# Antibody variants against a Bacteroidales Fic-like protein

The target is the Filamentation induced by cAMP protein Fic-like C-terminal domain-containing protein from Bacteroidales.

Target sequence: MLTEQAPNKLTEQLNTQISVIVKAIGTEQHSLKTLMEKMELKHRPTFIANYLTPAIQGGFVTPLYPNNSKHPRQKYLLTAKGLAVFNSNKTT

Starting antibody Fv, numbered sequentially along each chain: VH: QVQLVQSGAEVKKPGASVKVSCKAFGYTGTFYLIHWVRQAPGQGLEWVGWIFVAYGNTNYAQKFQGRVTMTRDTSISTAYMELSRLRSDDTAVYYCARLSLEYWALDIWGQGTMVTVSS VL: DIQMTQSPSSVSASVGDRVTIACRASESISNNLNWYQQRPGKAPQLLIYAASNLASGVPSRFSGSGSGTDFTLTINSLQPEDFATYYCQQYPSLPYTFGGGTKLEIK

A model of the two together, with the target as the first chain:
Amino acid sequence: MLTEQAPNKLTEQLNTQISVIVKAIGTEQHSLKTLMEKMELKHRPTFIANYLTPAIQGGFVTPLYPNNSKHPRQKYLLTAKGLAVFNSNKTT
Amino acid sequence: QVQLVQSGAEVKKPGASVKVSCKAFGYTGTFYLIHWVRQAPGQGLEWVGWIFVAYGNTNYAQKFQGRVTMTRDTSISTAYMELSRLRSDDTAVYYCARLSLEYWALDIWGQGTMVTVSS
Amino acid sequence: DIQMTQSPSSVSASVGDRVTIACRASESISNNLNWYQQRPGKAPQLLIYAASNLASGVPSRFSGSGSGTDFTLTINSLQPEDFATYYCQQYPSLPYTFGGGTKLEIK
């Protein structure tokens, strides 16, 4: 069994996943529920693990209330880096 | 429940172009990816590319770059794949399929469109 | 591109048999592998995602396993409707690539 992880494979999938959530957020602020509805995702842990957390860790998305992850009015918006991705027609 | 319905079979001569349509029923949003996959007679599956319906951005397999164009019309929930400069080895069934963002898998497939290229 | 190699290319088996189909990736893809079933004259249908998870509506007699480069699809207690060609597919890297298929024939 090969143990080597191909970095470009994960980078391509991750880039596409980040682009999808960045485009779902756009220029507004959206709750987690609204984003999941726009993306037709039903499983909250999947949304958080595969889309939201990577986008925040990568610096593309920021929570409106960064010091309270469970804030009852929590919303998410793009950073300047995220907006650059949102406006790009040449990224996947 | 979502269904993808494709346009009918096509017979083309070498050098011509073909445009296959893929209409989504049971869903009117635009926030999904449509992948195109083809299957030559008696052969396996080959990925052609994808289009993100909401924004129209695309990604094509290098083999098809310069010959394939994927578009969509969101007002009628329809995606298109156009393949130009056809040759006999483009003879295949062309499928559209929706990428599940939850599974990261092609979970809904159209019925396929047979494109035959013969002189 | 990541090459996906399936074996066997075909298998003939009886109702009730256990069948195992192998898929090997040319480089590690972790668990990023899907399996599709294609019945004669039909479009492919998603069977298993992320190596081991059954898609909605798929009978429990199907199972998937493996990680890295070596993956298997197992059908426990083969049924007549399982006559089909099975394809594995990697998804971490574009272009998506599929195995060559394994045709399962029911005696």

All structures and binding outcomes described here are computed predictions, not measurements.

## Glutamate, phenylalanine and glutamine in place of heavy-chain Phe31, Leu101 and Trp104; threonine in place of light-chain Asn32

Predicted binding is much weaker, so the starting design stays. Originally, heavy-chain Phe31 and Leu101 cover target Val20 and Met39, while heavy-chain Trp104 lies against target Gln13, Thr16, Gln17 and Tyr51. The variant cannot be placed reliably, plausibly because two aromatic packing residues become polar.

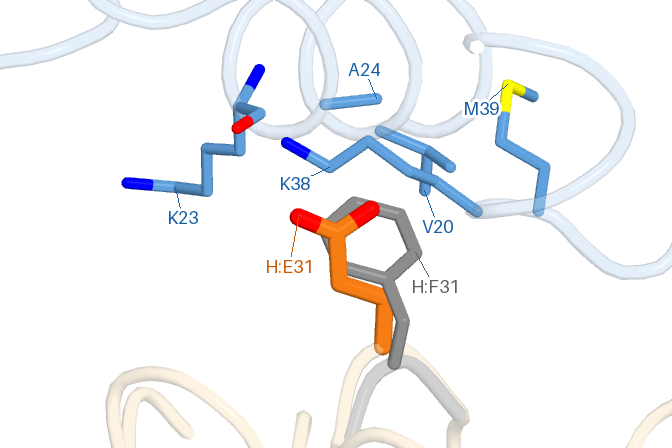
Glutamate (orange) in place of heavy-chain Phe31 (gray), overlaid on the earlier pose near target Val20, Lys23 and Met39 (blue). In every panel, a dashed line is a polar contact in that particular model; the text goes by what most predictions agree on, which may be fewer bonds.

## Glutamine and tyrosine in place of heavy-chain Leu101 and Trp104; tyrosine and serine in place of light-chain Asn32 and Pro92

These swaps are predicted to diminish binding sharply and are dropped. No dependable complex emerges. More polar side chains may undermine the packing of heavy-chain Leu101 on target Val20 and of light-chain Pro92 on target Lys9.

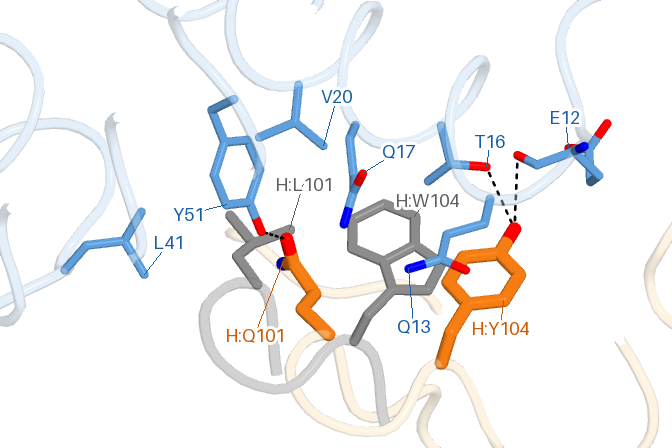
Tyrosine and glutamine in place of heavy-chain Trp104 and Leu101, near target Gln17, Val20 and Tyr51.

## Serine in place of heavy-chain Ala54; leucine in place of light-chain Pro92

Predicted binding is stronger, making this the best design so far. Light-chain Leu92 keeps proline's contact with target Lys9 and adds target Leu10, a natural hydrophobic partner. Heavy-chain Ser54 meets target Lys23, where alanine had no steady contact. The antibody also shifts, trading other contacts, so neither swap earns sole credit.

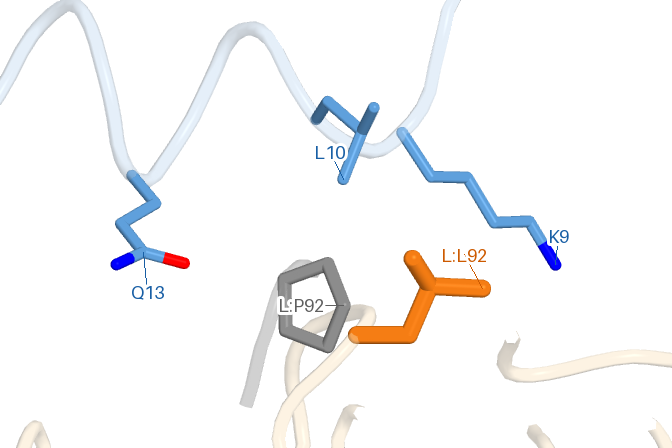
Leucine in place of light-chain Pro92, near target Lys9, Leu10 and Gln13.

## Threonine in place of heavy-chain Leu101; alanine in place of light-chain Tyr91

With much weaker predicted binding, this variant is set aside. Its placement is uncertain. Light-chain Tyr91 only grazes target Gln13 beforehand, so the likelier cost is shortening heavy-chain Leu101, which rests on target Val20.

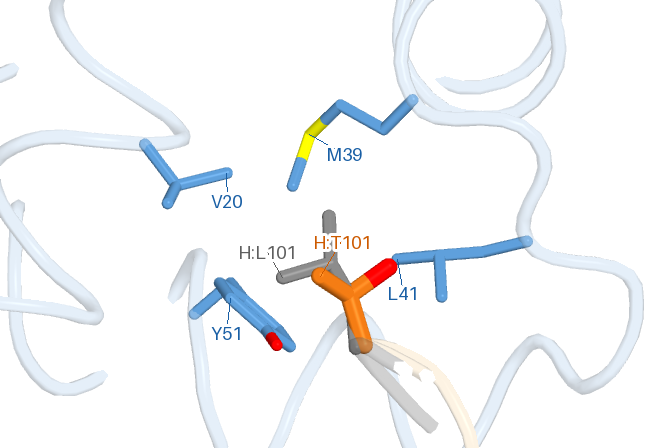
Threonine in place of heavy-chain Leu101, near target Val20 and Met39.

## Threonine in place of heavy-chain Phe31; tryptophan in place of light-chain Glu27

The pair is predicted to diminish binding greatly and is discarded. It removes a ring lying against target Lys23, Ala24 and Lys38, and the charge that pairs with target Lys9. Either loss could explain why no reliable arrangement is found.

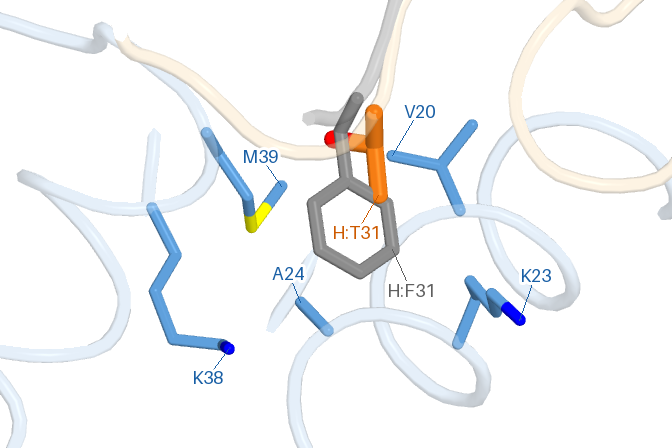
Threonine in place of heavy-chain Phe31, near target Lys23, Ala24 and Lys38.

## Proline and valine in place of heavy-chain Gly29 and Phe52; asparagine and threonine in place of light-chain Tyr91 and Ser93

Predicted binding is far weaker, and nothing carries forward. The new contacts are unresolved. Valine may fall short of target Ser19 and Val20, which heavy-chain Phe52 reaches, and proline may distort its loop.

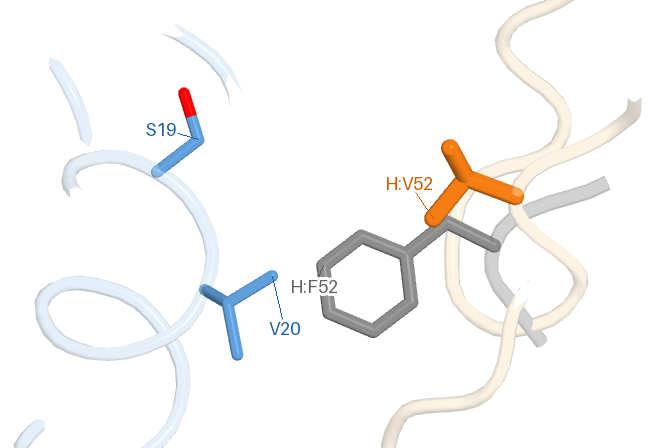
Valine in place of heavy-chain Phe52, near target Ser19 and Val20.

## Phenylalanine and alanine in place of heavy-chain Tyr55 and Asp107

Together these swaps are predicted to boost binding, and both are kept. Without its hydroxyl, the ring gives up hydrogen bonds to the target backbone at Ser19 and Lys23 and settles against target Lys23 and Phe86, perhaps a better nonpolar fit. Heavy-chain Tyr27 gains a hydrogen bond to target Glu40. Heavy-chain position 107 makes no steady contact either way, but could contribute indirectly.

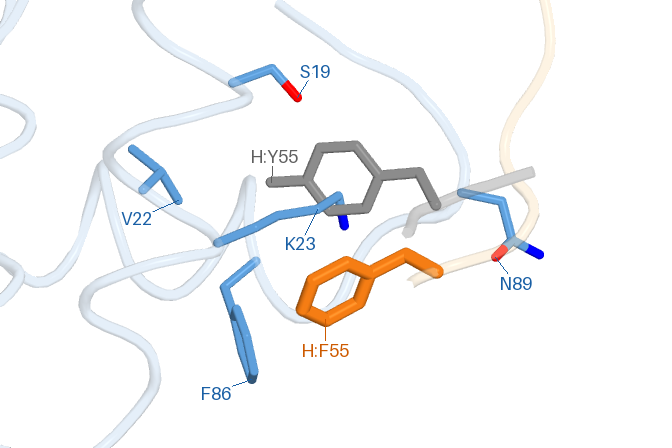
Phenylalanine in place of heavy-chain Tyr55, near target Ser19, Lys23 and Phe86.

## Tyrosine in place of heavy-chain Glu102; aspartate in place of light-chain Leu92

Predicted binding is much weaker than for the best design so far, which stands. Tyrosine touches target His43 and Thr46 but loses glutamate's hydrogen bonds to the target backbone at Lys42 and His43, suggesting that this loop prefers a carboxylate. The aspartate still meets target Lys9, with less nonpolar surface than leucine.

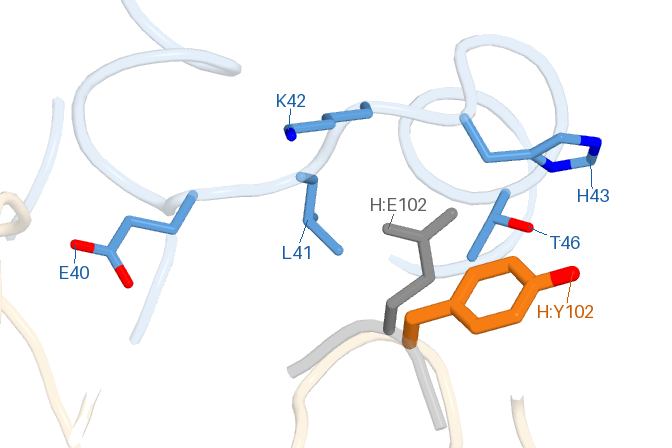
Tyrosine in place of heavy-chain Glu102, near target Lys42, His43 and Thr46.

## Aspartate and methionine in place of heavy-chain Phe55 and Trp104

Predicted binding is essentially unchanged, so neither swap is adopted. As the antibody shifts, aspartate exchanges ring packing for a salt bridge with target Lys23. Methionine holds target Thr16 and Gln17 but loses target Gln13. Gains and losses may cancel.

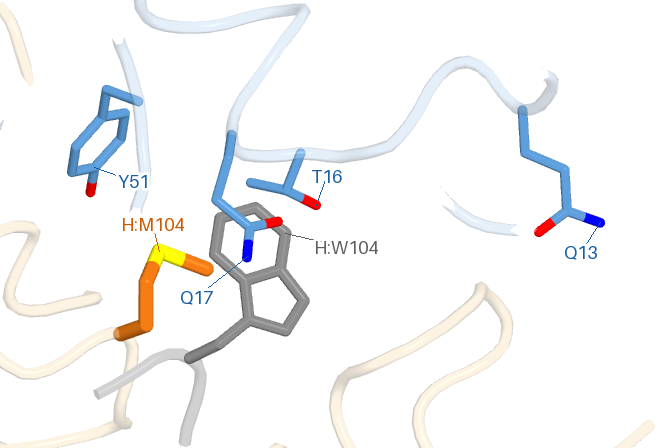
Methionine in place of heavy-chain Trp104, near target Gln13, Thr16 and Gln17.

## Isoleucine and serine in place of heavy-chain Gly29 and Phe52

This variant is predicted to diminish binding severely and is dropped. It has no trustworthy placement. Serine removes a ring that contacts target Val20 and Lys23. The glycine has no steady target contact, but its loop may need its flexibility.

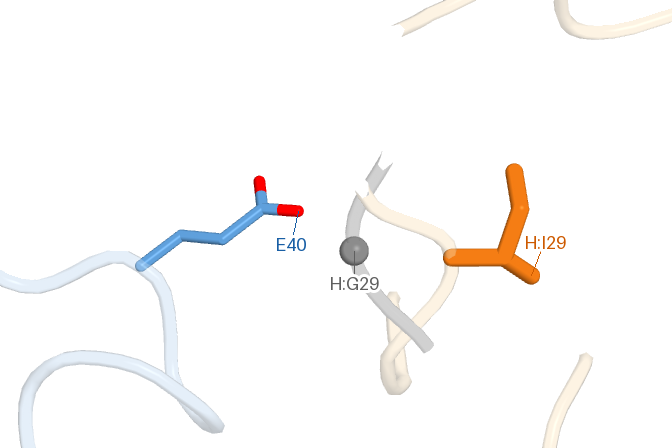
Isoleucine in place of heavy-chain Gly29, near target Glu40.

## Isoleucine in place of heavy-chain Leu33; methionine in place of light-chain Leu92

These swaps leave predicted binding about level and are not kept. Isoleucine, like leucine, merely brushes target Thr16 and Val20, while methionine contacts target Leu10 instead of Lys9. Both preserve hydrophobic character, which may explain the tolerance.

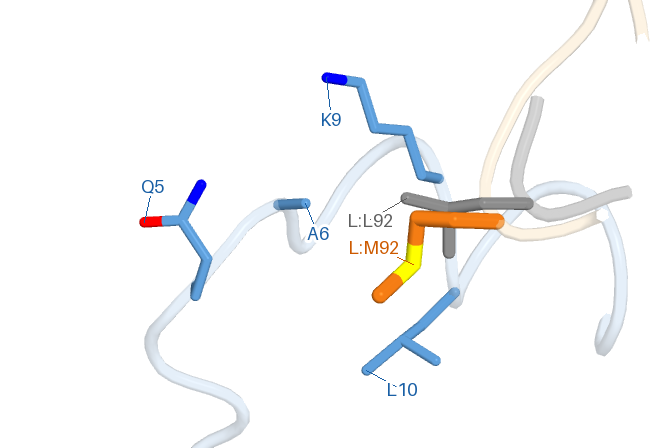
Methionine in place of light-chain Leu92, near target Lys9 and Leu10.

## Asparagine in place of heavy-chain Arg98; tryptophan in place of light-chain Leu92

Far weaker predicted binding rules out this pair. Neutral asparagine cannot reproduce arginine's salt bridge with target Glu40, and tryptophan may crowd target Lys9. Without a dependable structure, both explanations are tentative.

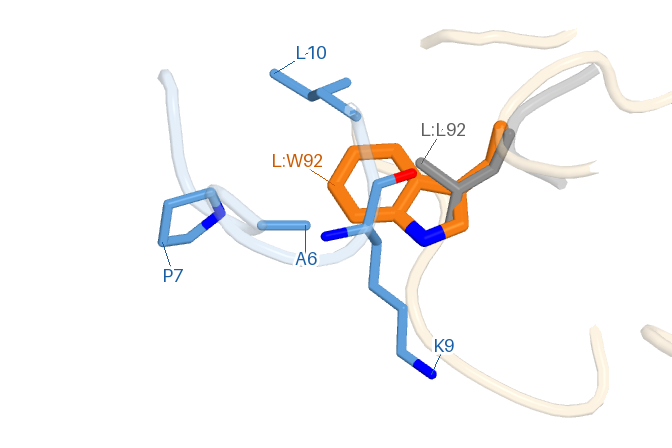
Tryptophan in place of light-chain Leu92, overlaid on the earlier pose near target Lys9 and Leu10.

## Leucine in place of heavy-chain Phe55; lysine in place of light-chain Leu92

Predicted binding is similar, and the best design so far stays. The new leucine keeps target Lys23 but loses target Phe86, and the light-chain lysine gives up the contact with target Lys9. The contacts do not explain why these losses cost so little.

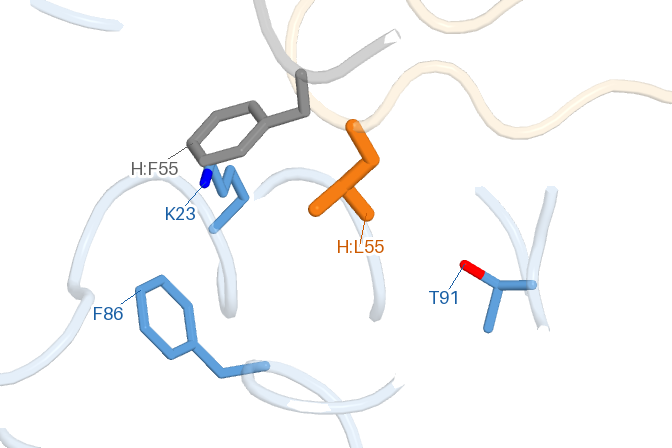
Leucine in place of heavy-chain Phe55, near target Lys23 and Phe86.

## Phenylalanine and aspartate in place of heavy-chain Leu33 and Asn57; valine and serine in place of light-chain Ser30 and Tyr91

Predicted binding is much stronger, and all four swaps carry forward. Glancing contacts become firm: heavy-chain Phe33 presses on target Val20, and heavy-chain Asp57 forms a salt bridge with target Lys23. Light-chain Ser91 largely withdraws from target Gln13, perhaps making room for the new hydrogen bond from light-chain Asn32 to that residue. Light-chain Val30 has no steady contact. The individual contributions cannot be separated.

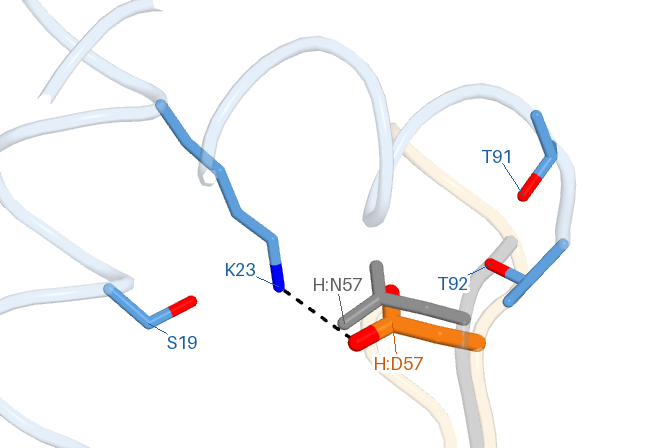
Aspartate in place of heavy-chain Asn57, near target Lys23 and Thr91.

## Glutamate, asparagine and tyrosine in place of heavy-chain Phe55, Gly56 and Leu101; aspartate in place of light-chain Leu92

The combination is predicted to diminish binding and is dropped. Tyrosine adds a contact with target Leu41, but glutamate loses target Phe86, Asn89 and Lys90. Aspartate leaves target Lys9 and Leu10 for target Thr11 and the Gln13 backbone, and light-chain Glu27 loses its salt bridge. The losses appear to outweigh the gains.

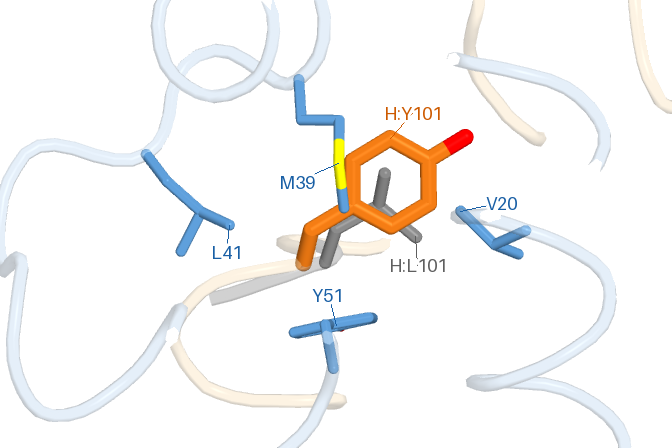
Tyrosine in place of heavy-chain Leu101, near target Val20, Met39 and Leu41.

## Tryptophan in place of heavy-chain Leu101; aspartate in place of light-chain Asn32

Predicted binding is much weaker, so neither swap stays. The modelled complex is unreliable. Tryptophan may fit poorly against target Val20 and Met39, and aspartate may disturb the hydrogen bond to target Gln13.

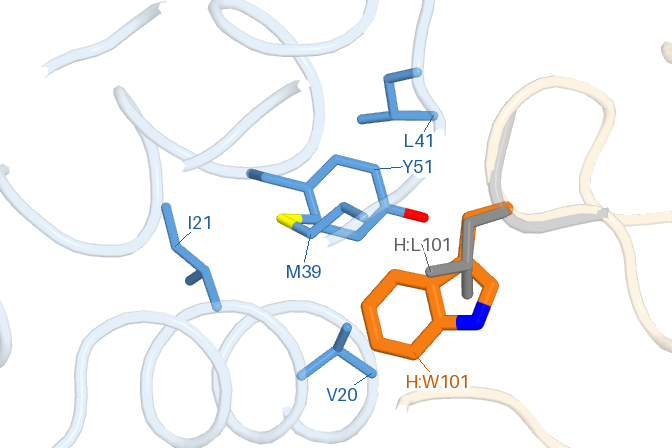
Tryptophan in place of heavy-chain Leu101, overlaid on the earlier pose near target Val20 and Met39.

## Asparagine, glutamine and glutamate in place of heavy-chain Tyr27, Phe55 and Leu101; tyrosine in place of light-chain Ser91

These swaps are predicted to diminish binding steeply and are discarded. No clear binding geometry emerges. Possible causes include a charge beside hydrophobic target Val20 and Met39, and the removal of rings that contact target Glu40 and Phe86.

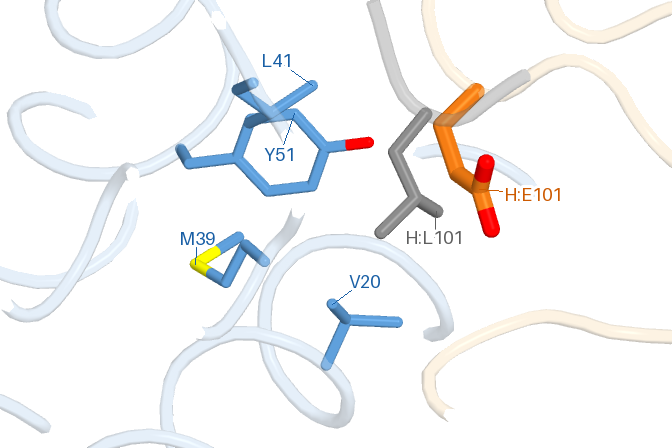
Glutamate in place of heavy-chain Leu101, near target Val20, Met39 and Leu41.

## The retained swaps

The best design overall carries heavy-chain Phe33, Ser54, Phe55, Asp57 and Ala107 with light-chain Val30, Ser91 and Leu92. Its predicted binding is much stronger than the starting design's, and its interface is modelled with confidence.

Final sequence: VH: QVQLVQSGAEVKKPGASVKVSCKAFGYTGTFYFIHWVRQAPGQGLEWVGWIFVSFGDTNYAQKFQGRVTMTRDTSISTAYMELSRLRSDDTAVYYCARLSLEYWALAIWGQGTMVTVSS VL: DIQMTQSPSSVSASVGDRVTIACRASESIVNNLNWYQQRPGKAPQLLIYAASNLASGVPSRFSGSGSGTDFTLTINSLQPEDFATYYCQQSLSLPYTFGGGTKLEIK

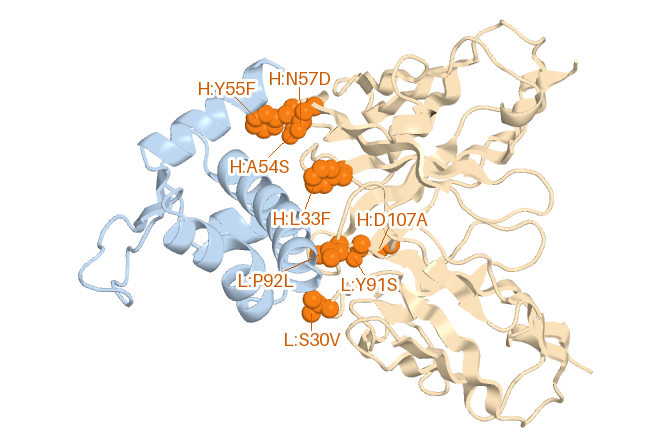
The final complex, with the target pale blue, the antibody pale orange and changed side chains as orange spheres.

The predictions favor hydrophobic cover around target Val20 and Met39, supplied by heavy-chain Phe31, Phe33 and Leu101. Target Lys23 suits both rings and an acid, here heavy-chain Phe52, Phe55 and Asp57. Heavy-chain Trp104 covers target Gln13, Thr16 and Gln17, although methionine is tolerated in one combination.

The favored polar pairings join heavy-chain Arg98 to target Glu40, heavy-chain Glu102 to the target Lys42 backbone, light-chain Glu27 to target Lys9, and light-chain Asn32 to target Gln13. Heavy-chain position 55 and light-chain position 92 accept several side chains, with phenylalanine and leucine retained.

Because every variant combines swaps, cautions about single positions are inferences. The predictions argue against replacing heavy-chain Leu101 or Gly29, removing the rings of heavy-chain Phe31 or Phe52, neutralizing the charged anchors, and putting aspartate or tryptophan at light-chain position 92.